Editing a nanobody against a scallop Tox-ART-HYD1 protein

The surface this nanobody covers is mostly loops, with exposed backbone, a few hydrophobic side chains and two acidic ones. It belongs to a Tox-ART-HYD1 domain-containing protein from the scallop Mizuhopecten yessoensis. All structures and binding outcomes here are computed predictions, not measurements.

The target, possibly one domain of the full protein: MAGEQTQTLYHHTTKEGANGILKSGHIKESTDMKIGAVYGPGVYMTSYGPEKSQEEIALNNYGNQKGIAIKILQAGKTDAIIAIDIPISQVDKVNSIRDIYIANGNVTLRDKKYSLYVRDVCGNAIIRLQCNSHLSSRSSNDVL

The starting nanobody: EVQLVESGGGLVQAGGSLRLSCVASGITISSRVMAWYRQPPGNERDWVATIRPDGTFYADSVKGRFTVSRDNAKNTLYLQMNSLEPEDTATYYCWDRKSNIWGQGTLVTVSS

Co-folded model of the target and the binder:
């Protein structure tokens, strides 16, 4: 079955950002080339999931510098995780020492299997939501 | 092996035009996300323009003056630069997002 093979990738964001994603039904592409979107417009994701520490994710996602990582952690940009099963054909893996995948344009949730994790005060990722891909978006009242 | 070779740079007076070319080998550019960056003398590399299968995107400083395009038959990326200003003086680099490979660059100098 060519072209429909999927992989699980993770979008790390704030709790507020995750709520916005669930409400809108899509992950908006990043355009801030100075922070976070250094490889151009797109939705930035990683194979680094809830099993990684928040510091590891911040270093991977925002440049391998501790000072920037501290600011990202303080801003809560690793406090929520959208796990999404996305077709391999919809993302580019950047040839980089960082684990970075980029989708072109917004990523729609309703046609994909996805989950939400939220980090507790100890940094443990706690699952809050799991949704299967075959559902038409009838109504999503599952928010943080 | 992915290689990107820029050409078309040179000296041009303010208000003038120049077209940069980036010939790619080792990849087929038709469905790739590719970009132009520039490095002004003594400064960091700045994003200029991106081309994707679904559209083109520009830094605010060049919007309306620069156009990124590609010729799939020649496997070549272009940057058409119009209404050039001295602030556009830089070494211009072609970049392929998936491979993270840069060309060697081509120097554009805009004189007043």
């Amino acid at each position: 079955m060519a072209g429909e093979q999927t992989q699980t990738l993770y979008h790390h964001t704030t709790k507020e950002g995750a709520n916005g994603i669930l409400k809108s039904g899509h992950i908006k592409e990043s355009t801030d080339m100075k922070i976070g979107a250094v490889y151009g417009p797109g939705v930035y994701m990683t194979s680094y999931g809830p099993e990684k520490s928040q510091e590891e994710i911040a270093l991977n996602n925002y440049g391998n510098q501790k000072g920037i990582a501290i600011k990202i952690l303080q801003a809560g940009k690793t406090d929520a995780i959208i796990a999404i099963d996305i077709p391999i054909s919809q993302v580019d893996k950047v040839n980089s020492i960082r684990d970075i995948y980029i989708a072109n344009g917004n990523v729609t949730l309703r046609d994909k299997k996805y989950s939400l994790y939220v980090r507790d005060v100890c940094g443990n990722a706690i699952i809050r939501l799991q949704c299967n891909s075959h559902l038409s978006s009838r109504s999503s009242n599952d928010v943080l | 092996e992915v290689q990107l070779v820029e050409s078309g740079g040179g000296l041009v007076q303010a208000g003038g035009s120049l077209r940069l070319s980036c010939v790619a080998s080792g990849i087929t550019i038709s469905s790739r996300v590719m970009a132009w960056y520039r490095q002004p003398p003594g400064n960091e590399r700045d994003w200029v323009a991106t081309i994707r299968p679904d559209g083109t995107f520009y830094a605010d400083s060049v919007k309306g003056r620069f156009t990124v395009s590609r010729d799939n038959a020649k496997n070549t990326l272009y940057l058409q630069m119009n209404s050039l200003e001295p602030e556009d003086t830089a070494t211009y680099y072609c970049w392929d997002r998936k491979s993270n490979i840069w060309g060697q660059g081509t120097l554009v100098t805009v004189s007043s």

Numbering runs sequentially along each chain, without an antibody scheme. Each variant is compared with the parent sequence, the best design so far.

The binder's Arg52, in CDR2, forms a salt bridge with target Glu29, hydrogen-bonds to the Pro41 backbone and rests against Asn104. Its Trp95, in CDR3, lies against target Tyr39. Is changing arginine 52 to histidine and tryptophan 95 to arginine a gain or a loss? A predicted loss, with no reliable bound pose. Either the salt bridge or the aromatic packing could be what is missed.

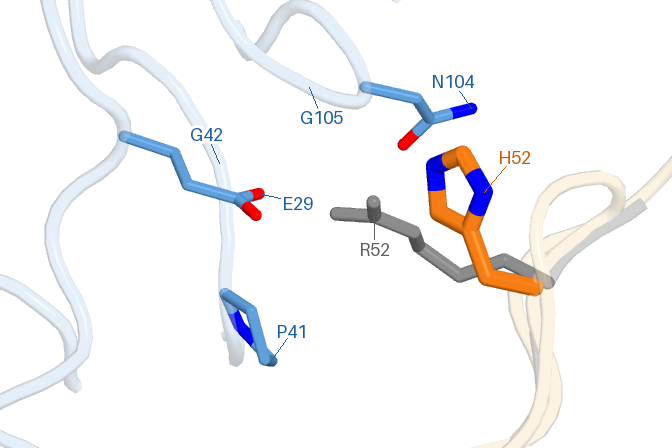
Arginine 52 to histidine, overlaid on the parent's pose near target Glu29 and Pro41, with the old side chain gray, the new orange and target residues blue. Throughout, dashed lines are the polar contacts of just the one model drawn; the description keeps to bonds found in a majority of the models.

How would binding shift with just arginine 52 to glutamine, at that same salt bridge? It would likely weaken sharply, and no convincing pose emerges. Glutamine can hydrogen-bond, but probably lacks the reach and charge to hold target Glu29.

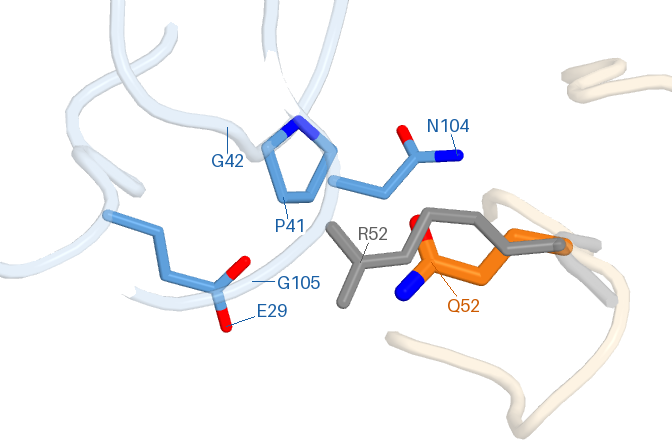
Arginine 52 to glutamine, near target Glu29, Pro41 and Asn104.

In CDR3, the binder's Arg97 touches target Tyr39 and Ile102, pairs with Asp92, and hydrogen-bonds to Asn104 and the Pro41 backbone. Suppose we change arginine 97 to lysine: what happens? Predicted binding falls steeply, leaving the pose uncertain. Charge alone seems insufficient, since lysine lacks the flat guanidinium group that can serve several partners at once.

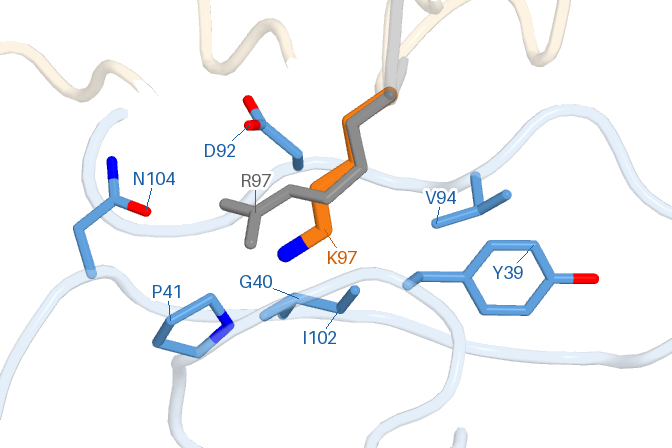
Arginine 97 to lysine, overlaid near target Tyr39, Asp92 and Asn104.

Further along CDR3, Ser99 bonds through its backbone to target Asn95, while Asn100 touches Val94 and Asn95 and bonds to the latter's backbone. Do serine 99 to tyrosine and asparagine 100 to tyrosine help or hurt? They are predicted to hurt, and no dependable pose results. Two large rings may crowd this closely bonded stretch.

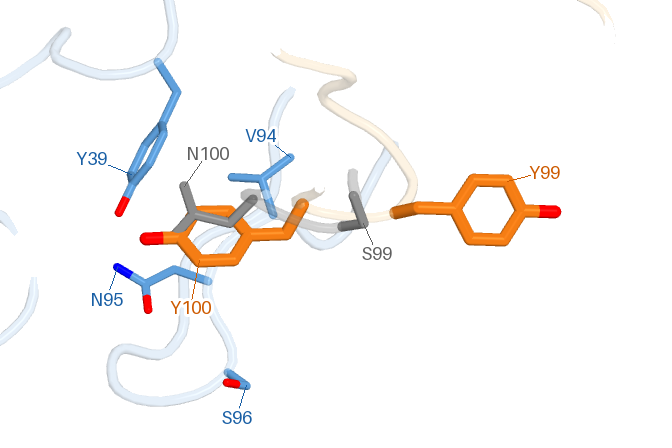
Serine 99 and asparagine 100, each to tyrosine, near target Val94 and Asn95.

How would binding respond to arginine 52 to tyrosine, replacing the partner of target Glu29? It would likely weaken, again without a settled pose. Tyrosine offers length and a hydroxyl, which apparently cannot replace the ion pair.

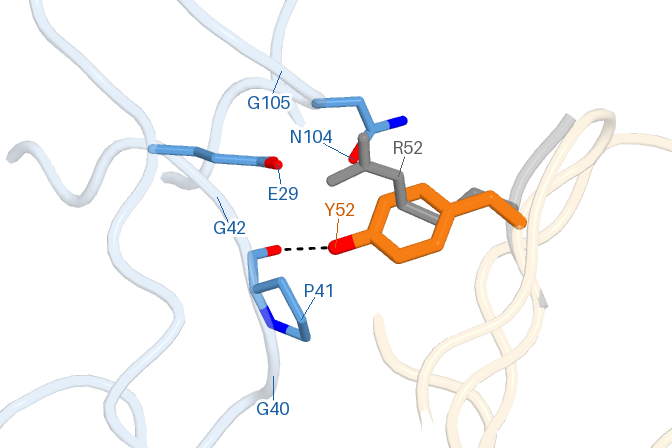
Arginine 52 to tyrosine, near target Glu29 and Pro41.

The binder's Phe57, in CDR2, sits against target Pro41, whose backbone Arg97 also bonds. Suppose we make phenylalanine 57 to glutamine and arginine 97 to methionine: what follows? Binding would probably drop heavily, and the model finds no firm pose. Methionine cannot reproduce arginine's polar network, which may be explanation enough.

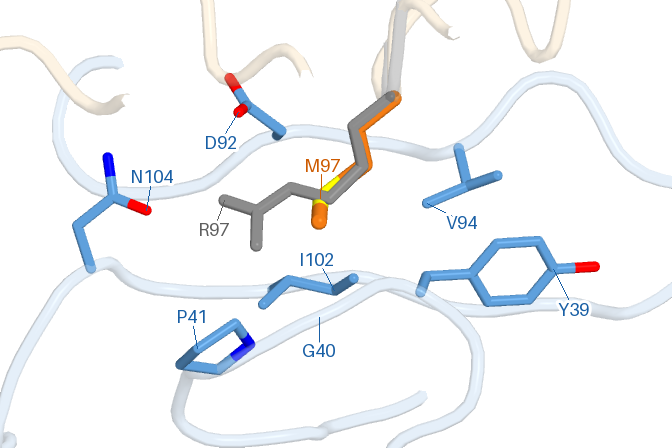
Arginine 97 to methionine, overlaid near target Pro41, Asp92 and Ile102.

Do arginine 52 to alanine and arginine 97 to phenylalanine, replacing the partners of target Glu29 and Asp92, add up to a gain or a loss? A large predicted loss, with no credible placement. Both acids presumably go unpaired.

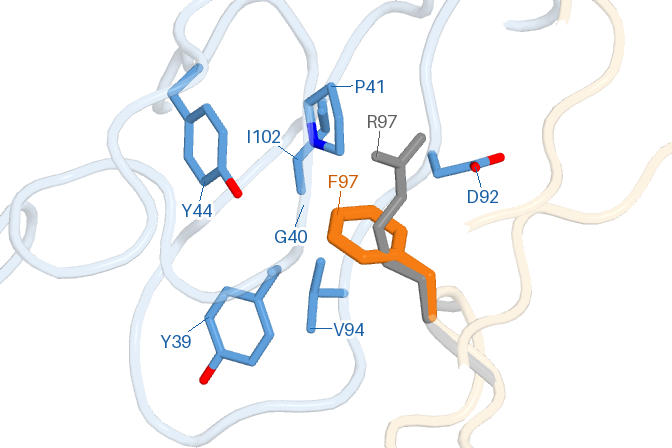
Arginine 97 to phenylalanine, overlaid near target Tyr39 and Asp92.

The binder's Thr28, in CDR1, has no steady contact, unlike Arg52 with its salt bridge. How would binding move with threonine 28 to aspartate and arginine 52 to glutamate? It would likely be far weaker, and the pose is unresolved. Glutamate at 52 would face target Glu29, so repulsion is plausible.

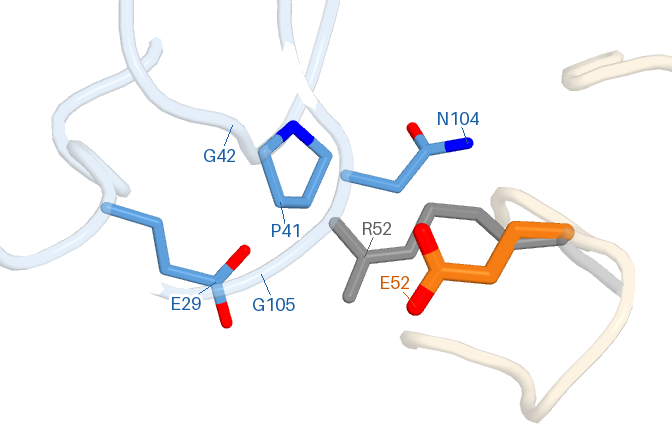
Arginine 52 to glutamate, overlaid near target Glu29 and Asn104.

Asp54 in CDR2 has no steady contact, and Lys98 in CDR3 bonds backbone to backbone with target Asn95. Suppose we introduce aspartate 54 to asparagine and lysine 98 to arginine: what happens? Binding would likely improve, so this becomes the parent sequence. Asn54 still makes no steady contact, Arg98 keeps the backbone bond, and Arg97 gains one to the target's Tyr39 backbone. Shedding a negative charge may suit this acidic site, but the two edits cannot be separated.

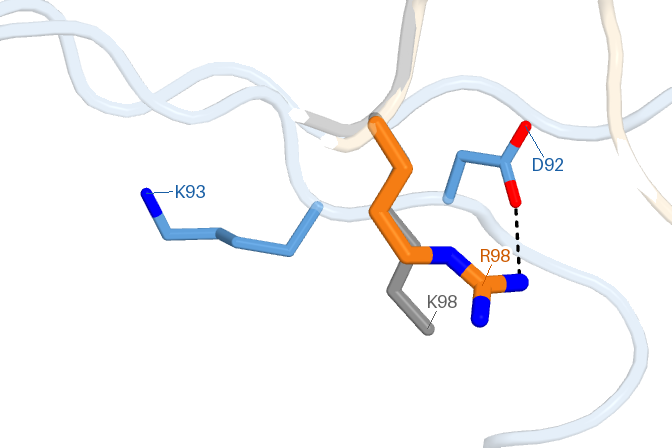
Lysine 98 to arginine, near target Asp92 and Lys93.

The binder's Phe57 now touches target Thr31 and Pro41, and Ser99 still bonds to Asn95. Are phenylalanine 57 to serine and serine 99 to histidine a gain or a loss? Seemingly a heavy loss, with no trustworthy modelled pose. Serine may offer Pro41 too little hydrophobic surface, or histidine may crowd the CDR3 loop.

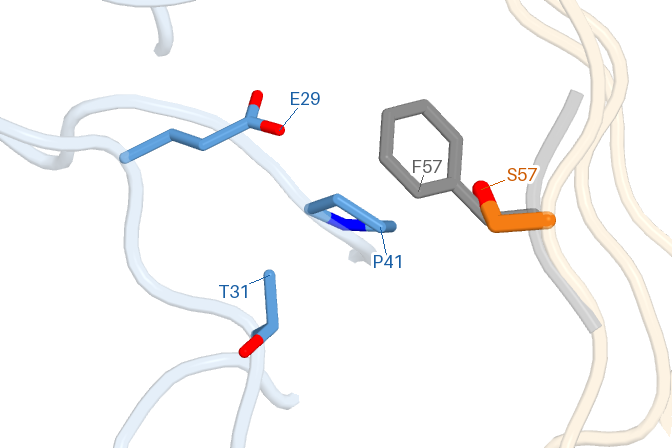
Phenylalanine 57 to serine, near target Thr31 and Pro41.

How would binding shift with arginine 97 to tyrosine, where the old side chain links target Tyr39, Pro41, Asp92, Ile102 and Asn104? It would likely weaken greatly, and no clear pose appears. A ring might pack here, but it cannot supply the salt bridge.

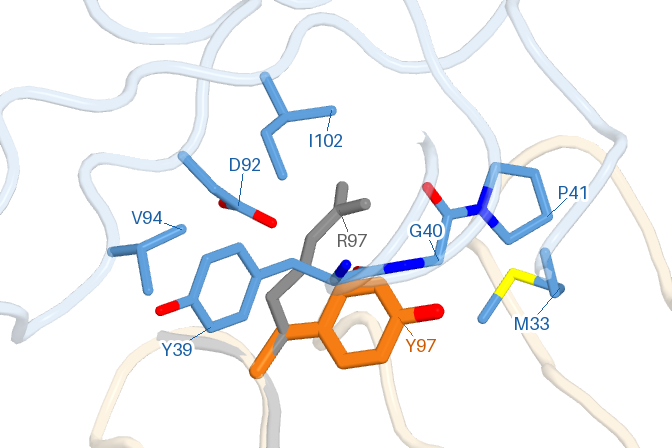
Arginine 97 to tyrosine, overlaid near target Tyr39, Asp92 and Ile102.

The binder's Arg52 contacts target Glu29 and Asn104, and its Asn100 holds Asn95. Suppose we try arginine 52 to phenylalanine with asparagine 100 to histidine: what then? Predicted binding is much worse, with the placement in doubt. Losing Arg52 fits the earlier results, though histidine may contribute.

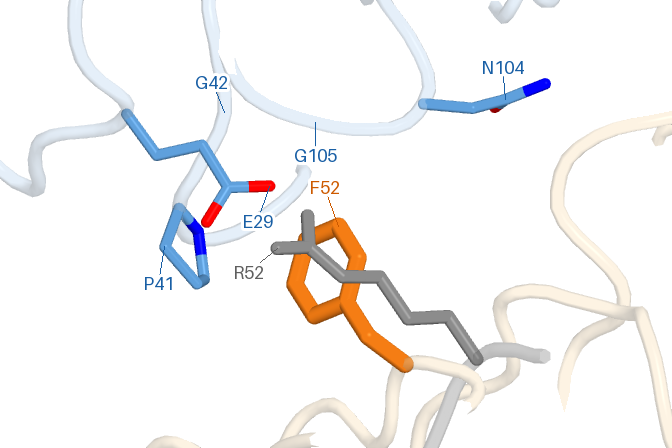
Arginine 52 to phenylalanine, near target Glu29 and Asn104.

The binder's Arg98 and Asn100 both bond to the backbone of target Asn95. Do arginine 98 to lysine and asparagine 100 to valine help or hurt? The prediction is that they hurt. Val100 packs against target Val94 and Asn95, but Lys98 only grazes Ser89 and Asp92. The bonds from binder positions 98, 99 and 100 to Asn95 vanish, as does Arg97's packing on Tyr39. Since the starting design held those bonds with Lys98, valine is the likelier cause.

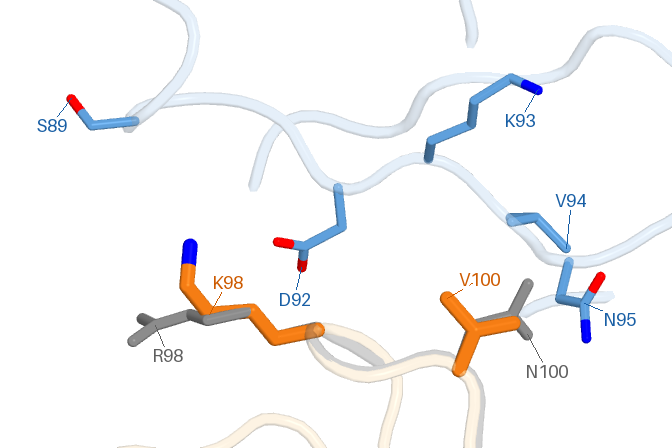
Arginine 98 to lysine and asparagine 100 to valine, overlaid on the new pose near target Asp92, Val94 and Asn95.

How would binding change with phenylalanine 57 to valine, replacing the ring against target Thr31 and Pro41? It would probably strengthen, and this variant becomes the parent sequence. Val57 keeps only the Pro41 contact. The contacts do not explain the gain, though a compact hydrophobic group may fit more easily.

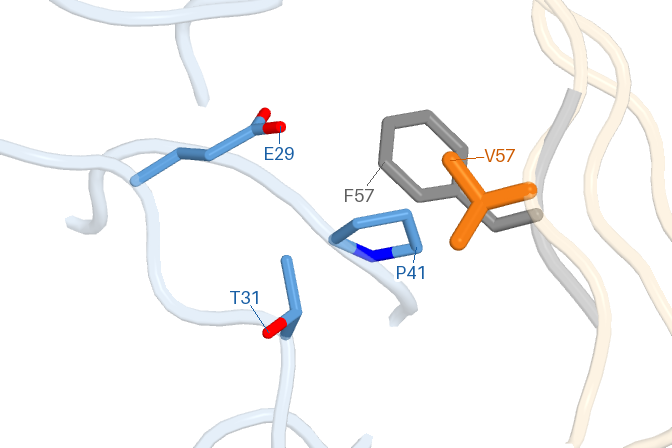
Phenylalanine 57 to valine, near target Thr31 and Pro41.

Suppose we make arginine 52 to proline, where the binder now pairs with target Glu29 and touches Pro41 and Asn104: what happens? Binding would probably weaken drastically, and no pose is convincing. Proline removes the charge and may also distort CDR2.

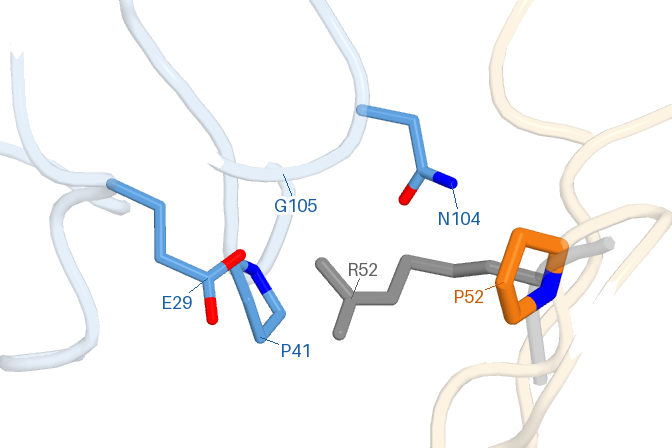
Arginine 52 to proline, near target Glu29, Pro41 and Asn104.

In CDR1, Ser31 has no steady contact and Val33 just brushes target Asp92 and Asn104. Are serine 31 to glycine and valine 33 to threonine a gain or a loss? A predicted gain, and both carry forward. Gly31 makes no steady contact, but Thr33 hydrogen-bonds to target Asn104, and the binder's framework Trp47 now reaches Pro41. Threonine adds a hydroxyl within valine's shape, a plausible benefit, though glycine may share the credit.

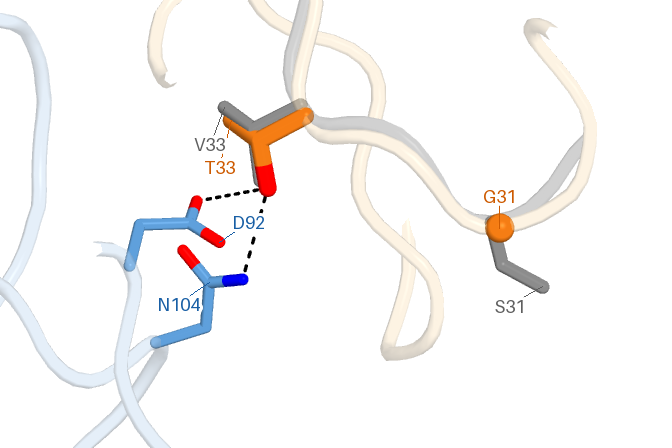
Valine 33 to threonine and serine 31 to glycine, with target Asp92 and Asn104.

The binder's Asn54 now skims target Asn104 and Gly105, while Asn100 touches Val94 and bonds to the Asn95 backbone. How would binding shift with asparagine 54 to histidine and asparagine 100 to leucine? It would likely weaken. His54 has no steady contact, Leu100 packs against target Tyr39, Val94 and Asn95, and Arg52 gains a bond to Asn104. However, binder positions 99 and 100 both lose their bonds to Asn95, which extra packing may not repay.

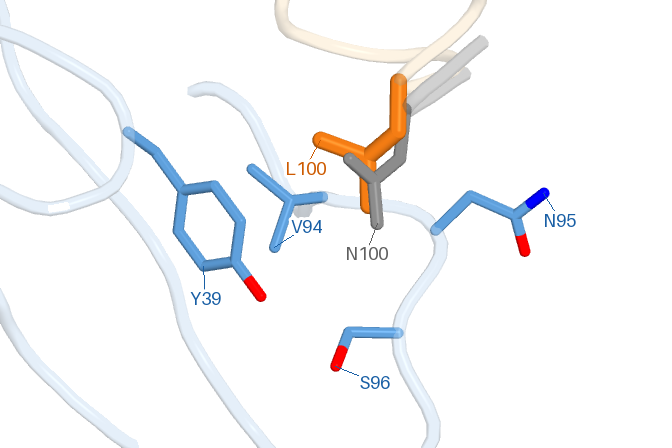
Asparagine 100 to leucine, near target Tyr39, Val94 and Asn95.

The best design therefore carries Gly31, Thr33, Asn54, Val57 and Arg98, and its predicted binding is far better than at the start. In its confidently modelled interface, Arg98 also forms a salt bridge with target Asp92 and bonds to the Val91 backbone.

The final sequence: EVQLVESGGGLVQAGGSLRLSCVASGITISGRTMAWYRQPPGNERDWVATIRPNGTVYADSVKGRFTVSRDNAKNTLYLQMNSLEPEDTATYYCWDRRSNIWGQGTLVTVSS

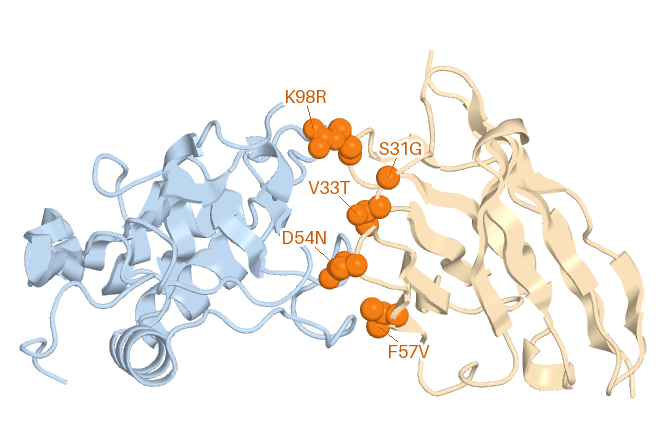
The final complex, with the target pale blue, the binder pale orange and the changed side chains as orange spheres.

For this target, the predictions favor arginine at binder positions 52 and 97, facing target Glu29 and Asp92. Every variant replacing either fares worse, even with lysine at 97. They also favor a CDR3 that hydrogen-bonds to target Asn95 through Arg98, Ser99 and Asn100, and a small polar Thr33 beside target Asn104. Packing comes from the binder's Trp95 on target Tyr39, Trp47 on Met33 and Pro41, and Thr50 on Pro41, with valine preferred to phenylalanine at 57. On evidence from paired edits only, they discourage polar residues at 57, rings at 99 or 100, and trading Asn100's hydrogen bond for hydrophobic bulk.